Interviewer: The target is flagellar protein FlgN from Bacillaceae: MSAGNLIELLSEMDRLHGRLLALGEKKTDIIKKNEIDKLNQLLKDEQKYAAAARTLEMKRQQASAQITGKWGASLADCIESVPEAEREPLRQWQQVLMEKLERLKELNELNQQLLRQSLQFINMSMSTVQPSPVQATYTHPARSEETLPKRSMFDSQA

The starting binder is: SERAVRQAERDYRAALRYFKRVRRAQTGSARSRRYLKLPRANTLLNKAIYVNAYVNMLTVNLLDAL

Predicted starting complex, target first:
């Protein structure tokens, strides 16, 4: 009963992270081709899936706590807490999810590099363009002198 | 830890609110769409970096929980 609920959550997480992986693969191509409008739409979809992933993770934590009796329980902890007959399906999901998440992590790291490189190119283009009254007014630093949230996201969360 | 995840989520949401304000300012005040091409790309790429970092934080957090 409790393991059945957890298995259902894990299957939903697998499908959701599969969608994130597919978006990440599209993101690589979109960044390399500099398709800004497609990037904007992809980000809207990605934000929606990320919110769903956060919600599913909170549900996983609750189900794991019910199975093990302790907050912060891992899937490995859950596997040790359930009857033997229920362990193999959980191990299979553990393996499937680990493989998918490792691939997603690698893809996210690649895309982070590509995004930073694209940003550097755009920033150089903005700074090397000869001033015109309109362009000088518009391209100067209001966008590059951000002091809030970007720094804390990069400083502490990786 | 869940505290670190909640803080990262708050920082992420704050970043998204900021980029929404910037986008609105770029849309509402632009006299020529051609002159907004580079600043809009800059804004979108910065937003993409934050979204990508947040997704990766969620990914790593789940990996650690398996």
């Amino acid at each position: 009963m409790s393991a059945g609920n957890l298995i259902e959550l894990l299957s939903e997480m697998d499908r959701l992270h599969g969608r994130l992986l597919a978006l990440g693969e599209k993101k690589t191509d979109i960044i390399k081709k500099n398709e800004i409008d497609k990037l904007n739409q992809l980000l809207k979809d990605e934000q929606k899936y990320a919110a769903a992933a956060r919600t599913l993770e909170m549900k996983r934590q609750q189900a794991s706590a019910q199975i093990t009796g302790k907050w912060g329980a891992s899937l490995a902890d859950c596997i040790e807490s359930v009857p033997e007959a229920e362990r193999e399906p959980l191990r299979q999901w553990q393996q499937v999810l680990m493989e998918k998440l490792e691939r997603l992590k690698e893809l996210n790291e690649l895309n982070q590099q590509l995004l930073r490189q694209s940003l550097q190119f755009i920033n150089m283009s903005m700074s090397t363009v000869q001033p015109s009254p309109v362009q000088a007014t518009y391209t100067h630093p209001a966008r590059s002198e951000e002091t809030l949230p970007k720094r804390s996201m990069f400083d502490s969360q990786a | 830890s869940e505290r670190a995840v909640r803080q990262a989520e708050r920082d992420y949401r704050a970043a998204l609110r900021y980029f929404k304000r910037v986008r609105r300012a770029q849309t509402g005040s632009a006299r020529s769409r051609r002159y907004l091409k580079l600043p809009r790309a800059n804004t979108l790429l910065n937003k993409a970096i934050y979204v990508n970092a947040y997704v990766n934080m969620l990914t790593v957090n789940l990996l650690d929980a398996l």

Designer: All structures and outcomes here are computed predictions, with no binding measured.

Interviewer: Any predicted binding penalty from mutating the binder's isoleucine 49 to glycine?

Designer: None, and no bonus either, so the starting binder remains our reference. Ile49 rests against target Leu115, Arg116 and Phe154, whereas glycine, lacking a side chain, only grazes the surface. The contacts don't explain why that loss is tolerated.

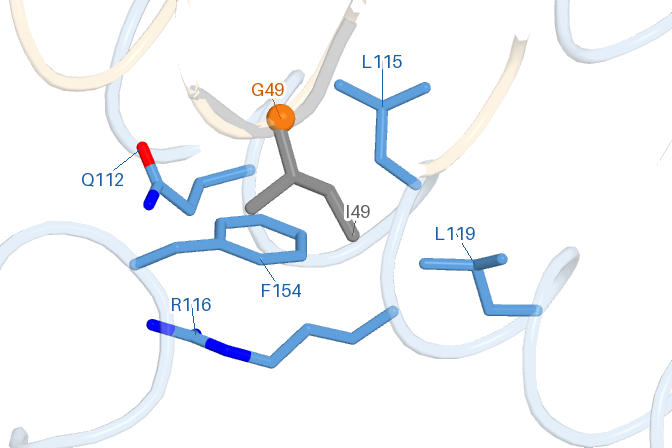
Isoleucine 49 to glycine near target Leu115 and Arg116, with the old side chain gray, the new residue orange and target residues blue. Here and below, any dashes link polar atoms that lie close in one sampled model; a bond that most other predictions lack is treated as absent in the text.

Interviewer: Would swapping in leucine 16 to phenylalanine, leucine 58 to valine and alanine 65 to tyrosine improve our hit?

Designer: No, it's predicted to be a lateral change, with a shifted pose. Phe16 loses target Gln47, and Val58 trades target Ala50 for Arg54. Tyr65 keeps the backbone hydrogen bond to target Leu75 and adds packing around it, so gains may offset losses.

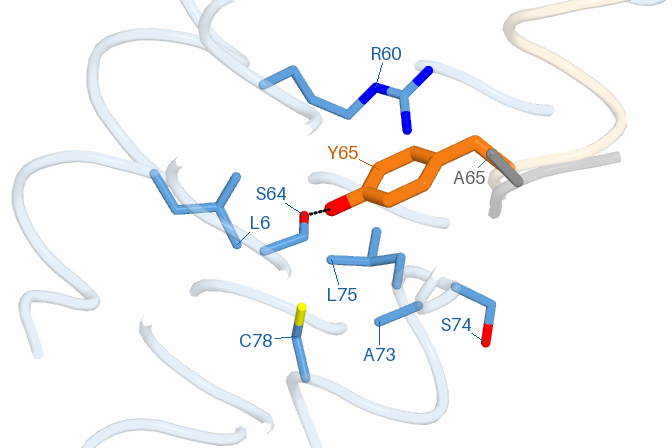
Alanine 65 to tyrosine beside target Arg60, Ala73, Ser74 and Leu75.

Interviewer: If the binder carried alanine 53 to threonine, would its modelled binding get stronger?

Designer: No, it would stay about the same. Alanine hardly reaches the target. Threonine's hydroxyl allows a hydrogen bond to target Gln112, but binder Ile49 loses its bond to that residue, perhaps an even trade.

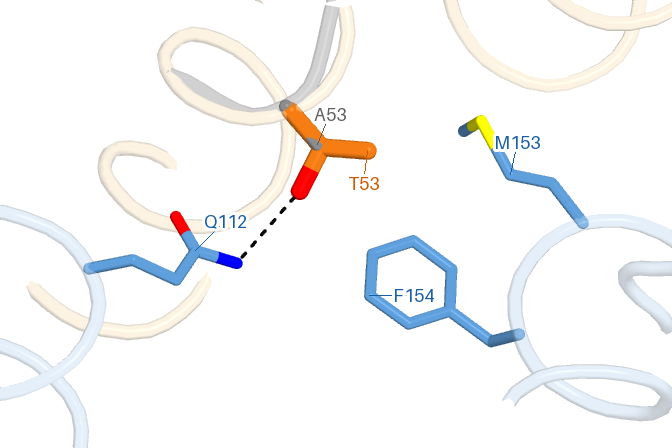
Alanine 53 to threonine near target Gln112, Met153 and Phe154.

Interviewer: Verdict on glutamate 9 to aspartate, alanine 15 to tryptophan and threonine 59 to arginine?

Designer: Neutral, by prediction. Asp9 preserves the salt bridge to target Arg54, and Trp15 reaches target Pro141 and Pro149. Like threonine, Arg59 lies against target Leu101, Leu104 and Lys105, probably using its hydrocarbon stem.

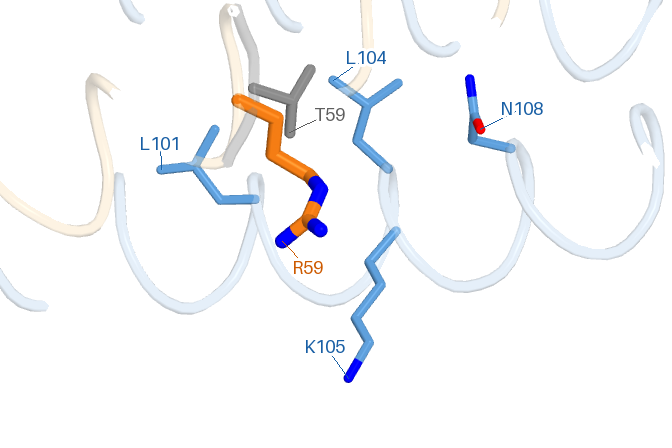
Threonine 59 to arginine among target Leu101, Leu104 and Lys105.

Interviewer: Does the tyrosine 18 to histidine variant hold on more tightly?

Designer: Seemingly not; its predicted grip stays similar. Tyrosine just brushes target Glu146, while histidine hydrogen-bonds to target Thr147 and meets Leu148. Some packing disappears along the binder's second helix, possibly cancelling the gain.

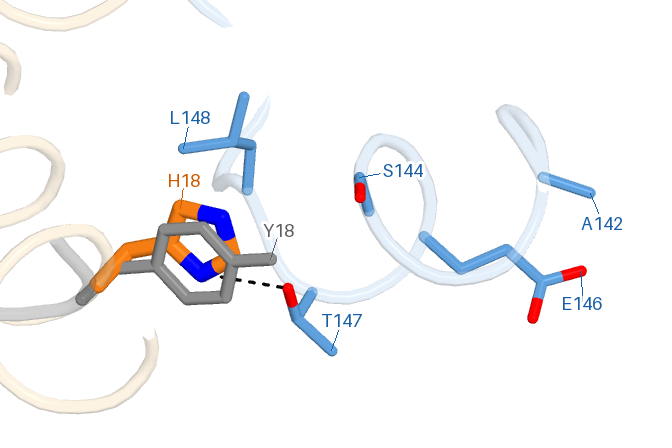
Tyrosine 18 to histidine beside target Glu146, Thr147 and Leu148.

Interviewer: Does the leucine 62 to isoleucine variant bind more tightly than the reference?

Designer: No, just as tightly in the model. Both isomers contact target Met13 and Leu101, and isoleucine also reaches Glu57. This greasy patch appears to accept either branching pattern.

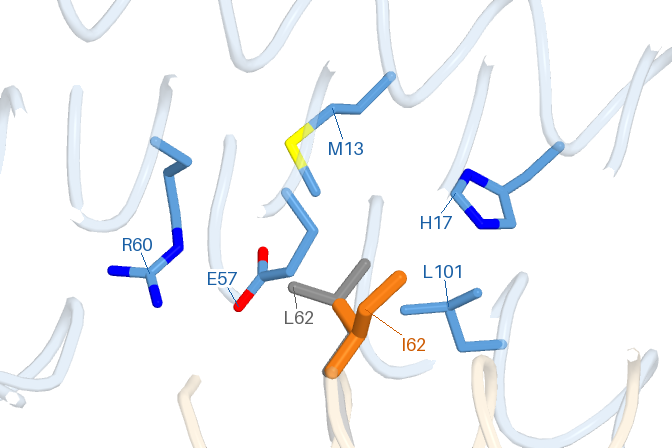
Leucine 62 to isoleucine near target Met13, Glu57 and Leu101.

Interviewer: Any binding penalty from alanine 41 to methionine, tyrosine 50 to tryptophan and asparagine 52 to histidine?

Designer: None predicted, nor any bonus, though the pose moves. Met41 adds target Asn34 to its neighbours. Trp50 loses tyrosine's hydrogen bonds to the target backbone and finds no stable partner. His52 exchanges hydrogen bonds to target Lys27 and Gln112 for broader packing, which may compensate.

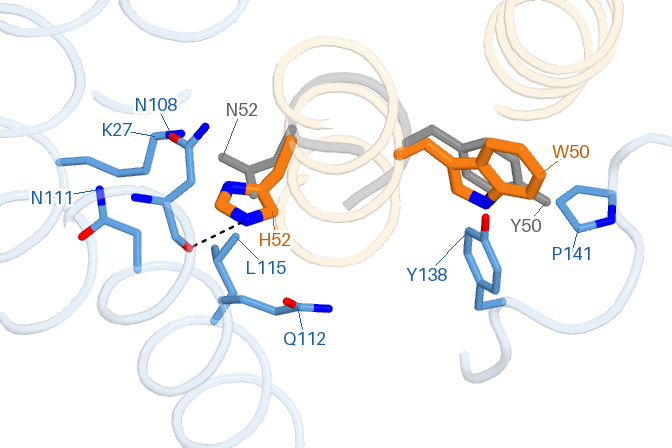
Asparagine 52 to histidine and tyrosine 50 to tryptophan, with target Lys27, Asn108, Gln112 and Tyr138.

Interviewer: Would swapping the reference for the tyrosine 18 to phenylalanine variant improve our hit?

Designer: No, the model calls it a sideways move. Without its hydroxyl, the ring settles against target Tyr138, while binder Ile49 loses target Phe154. That hydroxyl seems dispensable.

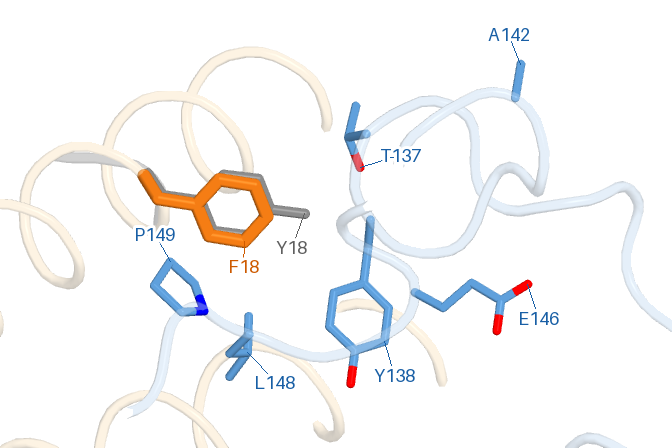
Tyrosine 18 to phenylalanine near target Tyr138 and Glu146.

Interviewer: If the binder carried alanine 48 to tryptophan, tyrosine 50 to phenylalanine and threonine 59 to glutamine, would binding strengthen?

Designer: No, it's predicted to weaken instead. Ala48 fits against target Leu43 and Leu115. Tryptophan also reaches target Lys27, Ile31 and Leu39, while binder Leu44 loses target Leu39 and Leu43, which suggests crowding. However, Phe50 also forfeits tyrosine's hydrogen bonds, and Gln59 leaves target Lys105 and bonds to Asn108, so no single mutation can be blamed.

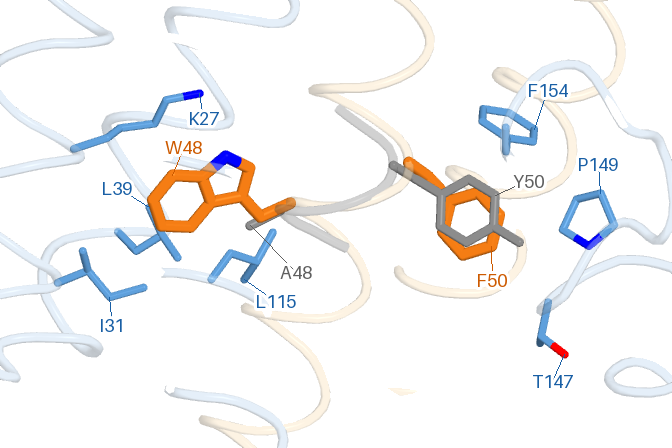
Alanine 48 to tryptophan and tyrosine 50 to phenylalanine, with target Lys27, Leu39, Leu115 and Pro149.

Interviewer: Verdict on glutamate 2 to arginine, proline 39 to aspartate and isoleucine 49 to methionine?

Designer: Computed as neutral. Reversing the charge at position 2 removes a salt bridge to target Arg54. Asp39 hydrogen-bonds to target Tyr138 and His140, where proline only skimmed Met126. Met49, still hydrophobic, keeps isoleucine's partners. Opposing effects could be hidden here.

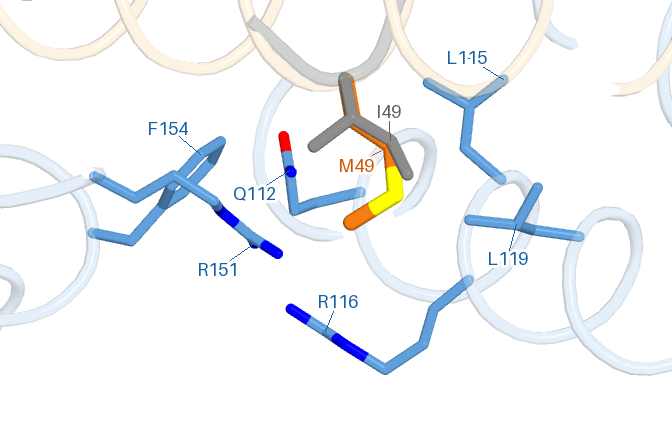
Isoleucine 49 to methionine beside target Leu115, Arg116 and Phe154.

Interviewer: Does the variant with tyrosine 12 to phenylalanine, tyrosine 18 to leucine and leucine 44 to isoleucine hold on more tightly?

Designer: Seemingly yes, by prediction, and it becomes the reference with all three carried forward. Phe12 moves from target Met153 to Gln47, and Leu18 has no consistent contact. Ile44 keeps target Ile36, Leu39 and Asn40 but releases Leu43. Nearby, binder Leu45 gains target Ile36, and binder Ala48 gains target Leu39. The hydrophobic face may be better seated, though the credit can't be divided.

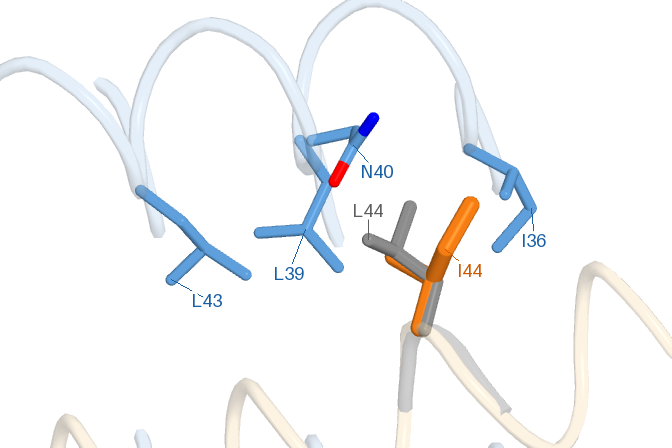
Leucine 44 to isoleucine among target Ile36, Leu39, Asn40 and Leu43.

Interviewer: With isoleucine 44 to valine, isoleucine 49 to alanine and tyrosine 54 to glutamate, does it bind more tightly than this new reference?

Designer: No, less tightly in the model, and the pose shifts. Val44 retains its neighbours, but Ala49 gives up packing against target Leu115, Arg116 and Leu119. Glu54 replaces a contact with target Ala50 by a salt bridge to target Arg54. The combined loss of hydrophobic surface may matter, since glycine alone at 49 was tolerated earlier.

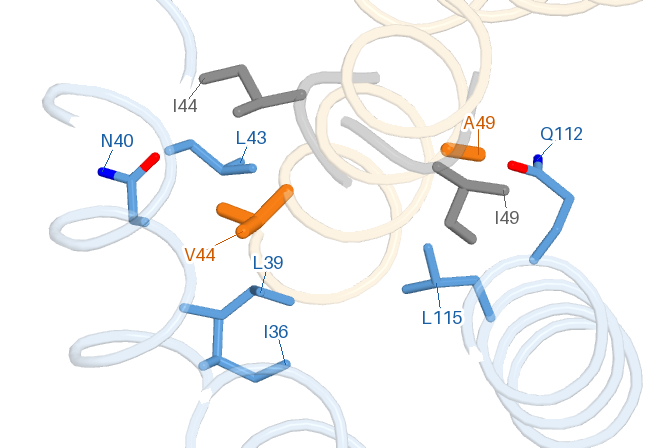
Isoleucine 44 to valine and isoleucine 49 to alanine near target Ile36, Leu39 and Leu115, with the old binder laid onto the new pose.

Interviewer: Any binding penalty from leucine 45 to serine, leucine 63 to arginine and leucine 66 to glutamate?

Designer: Yes, a large predicted penalty. In the reference, Leu45 covers target Ile36, Leu119 and Ile122, while binder Leu63 and Leu66 share a patch formed by target Leu75, Leu97, Met98 and Leu101. The variant can't be placed reliably, so its contacts are unknown. Burying polar or charged groups is costly, and these mutations plausibly undermine both ends of the interface at once.

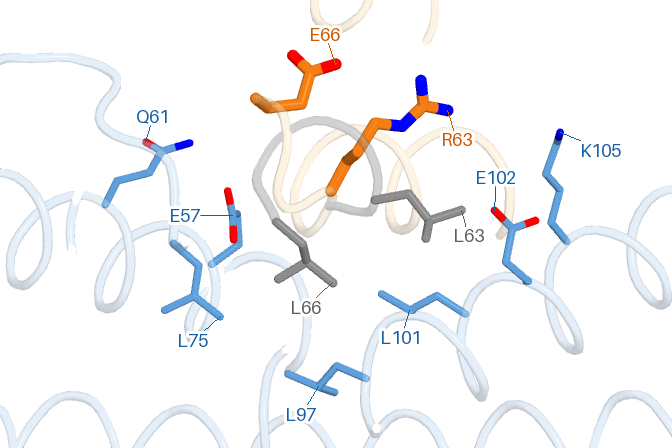
Leucine 66 to glutamate and leucine 63 to arginine near target Leu75, Leu97 and Leu101, with the variant laid onto the earlier pose.

Interviewer: Would swapping the reference for the leucine 63 to glutamine variant improve our hit?

Designer: No, a predicted setback. Glutamine still touches target Met98 and Leu101 and hydrogen-bonds to Glu102, but loses Lys105. The pose changes, and the binder's first helix leaves target Arg54. An amide is probably a poor substitute for leucine against that nonpolar surface, even with a hydrogen bond.

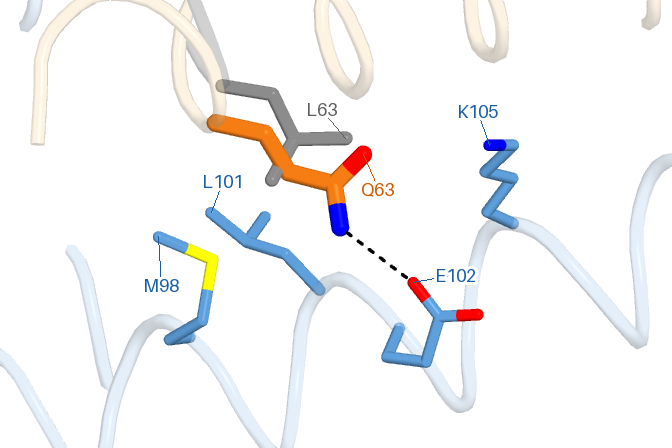
Leucine 63 to glutamine among target Met98, Leu101, Glu102 and Lys105.

Interviewer: If the binder carried phenylalanine 12 to aspartate, would binding get stronger?

Designer: No, it's expected to stay about the same. The small, charged Asp12 loses the ring's contact with target Gln47. The pose shifts here too, and binder Glu2, Val5 and Glu9 all leave target Arg54, so those contacts appear expendable.

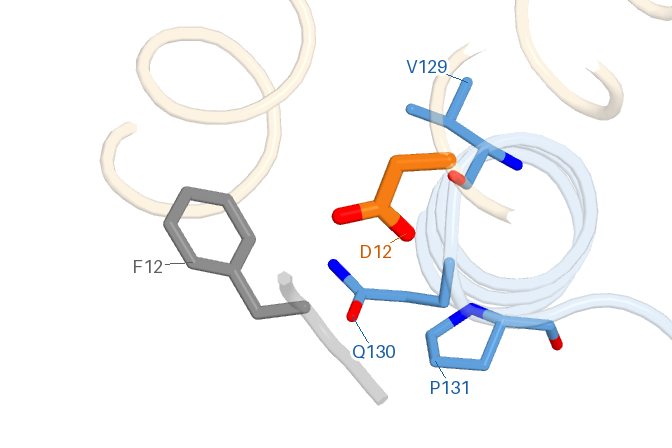
Phenylalanine 12 to aspartate with target Val129, Gln130 and Pro131, the old binder laid onto the new pose.

Interviewer: Verdict on proline 39 to alanine?

Designer: Strongly beneficial in the prediction, making this the reference. Proline leans on target Met126, which alanine scarcely reaches, so direct contact doesn't explain it. Position 39 lies within the second helix, where proline can't donate a backbone hydrogen bond. Alanine can, and probably steadies the helix. In the shifted pose, binder Arg31 and Arg34 engage target Val129, and binder Tyr35 meets target Met126, while the contacts to target Arg54 go. Aspartate also removed this proline, without a net gain, but it favors helices less and came with other mutations.

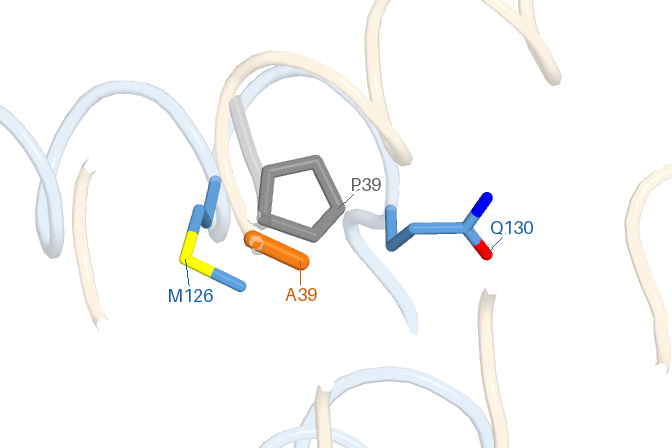
Proline 39 to alanine near target Met126 and Gln130.

Interviewer: Does the valine 51 to methionine variant hold on more tightly?

Designer: Seemingly not; its computed grip is similar. The longer side chain keeps target Leu43, Glu46 and Gln47 but loses Phe154. Extra reach finds no new partner, so valine appears sufficient.

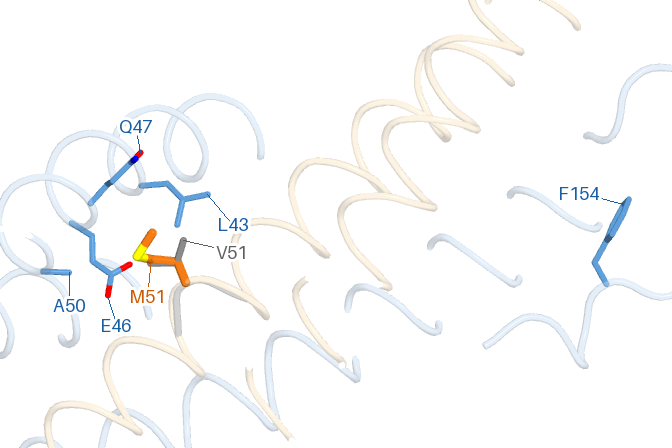
Valine 51 to methionine beside target Leu43, Glu46, Gln47 and Phe154.

Interviewer: Does the glutamate 9 to asparagine variant bind more tightly than the reference?

Designer: No, just as tightly by prediction, although the pose moves. Glu9 has no lasting target contact in this reference, and asparagine makes none either, so the charge seems to matter little.

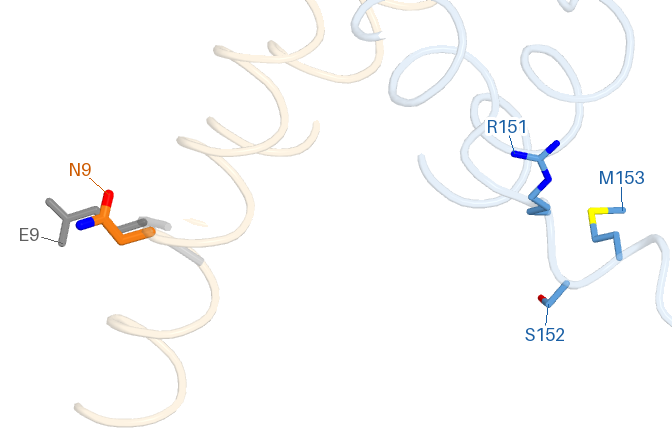
Glutamate 9 to asparagine with target Arg151, Ser152 and Met153.

Interviewer: Any binding penalty from asparagine 56 to glutamine?

Designer: None is predicted, and no bonus either. Both amides hydrogen-bond to target Asn108. The longer glutamine also bonds to the backbone of target Lys105, but binder Ile49 loses its bond to target Gln112, perhaps balancing that out.

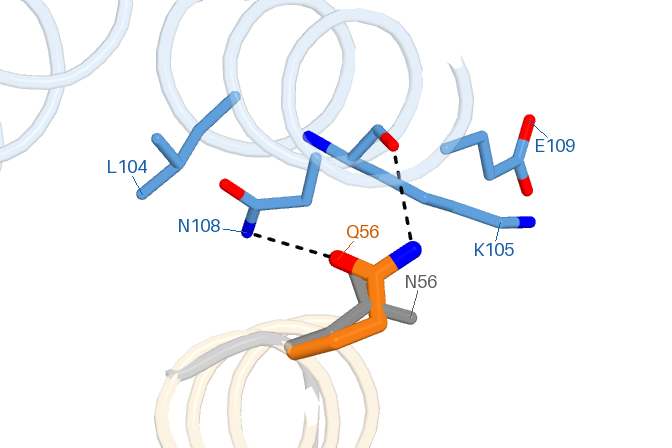
Asparagine 56 to glutamine beside target Lys105 and Asn108.

Interviewer: Which design comes out best overall?

Designer: The one combining tyrosine 12 to phenylalanine, tyrosine 18 to leucine, leucine 44 to isoleucine and proline 39 to alanine. It is predicted to be far better than the start, with a confidently modelled interface.

Its sequence is: SERAVRQAERDFRAALRLFKRVRRAQTGSARSRRYLKLARANTILNKAIYVNAYVNMLTVNLLDAL

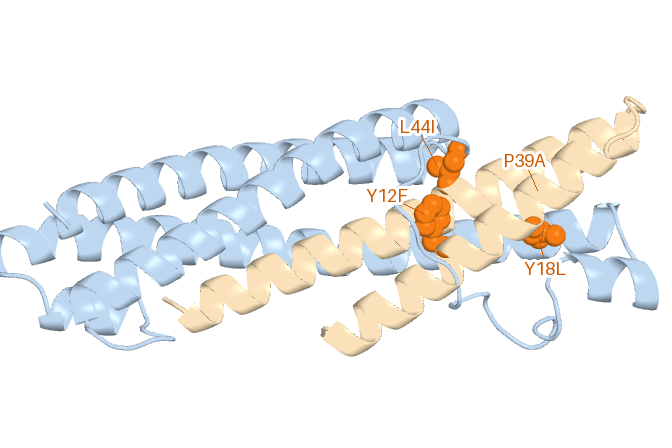
The final complex, with the target pale blue, the binder pale orange and side chains that differ from the start as orange spheres.

Interviewer: So what does this target want from a binder?

Designer: The predictions favor a continuous second helix with a long hydrophobic face. Alanine suits binder position 39, and nearby Arg31, Arg34, Tyr35 and Leu38 gather around target Met126 and Val129. Aliphatic side chains at binder 44 and 45 cover target Ile36, Leu39, Leu119 and Ile122, with a small residue alongside at 48. In the middle, binder amides at 52 and 56 pair with target Lys27, Asn108 and Gln112, though some substitution is tolerated. At the far end, leucine or isoleucine at binder 62 and leucines at 63 and 66 fit the patch around target Met98 and Leu101.

The clearest things to avoid are proline at 39 and a polar residue at 63. Bulk at 48, polar residues at 45 and 66, and trimming 44, 49 and 54 together are also suspect, but only on evidence from combined mutations. Extra hydrogen bonds and first-helix salt bridges bring little predicted benefit.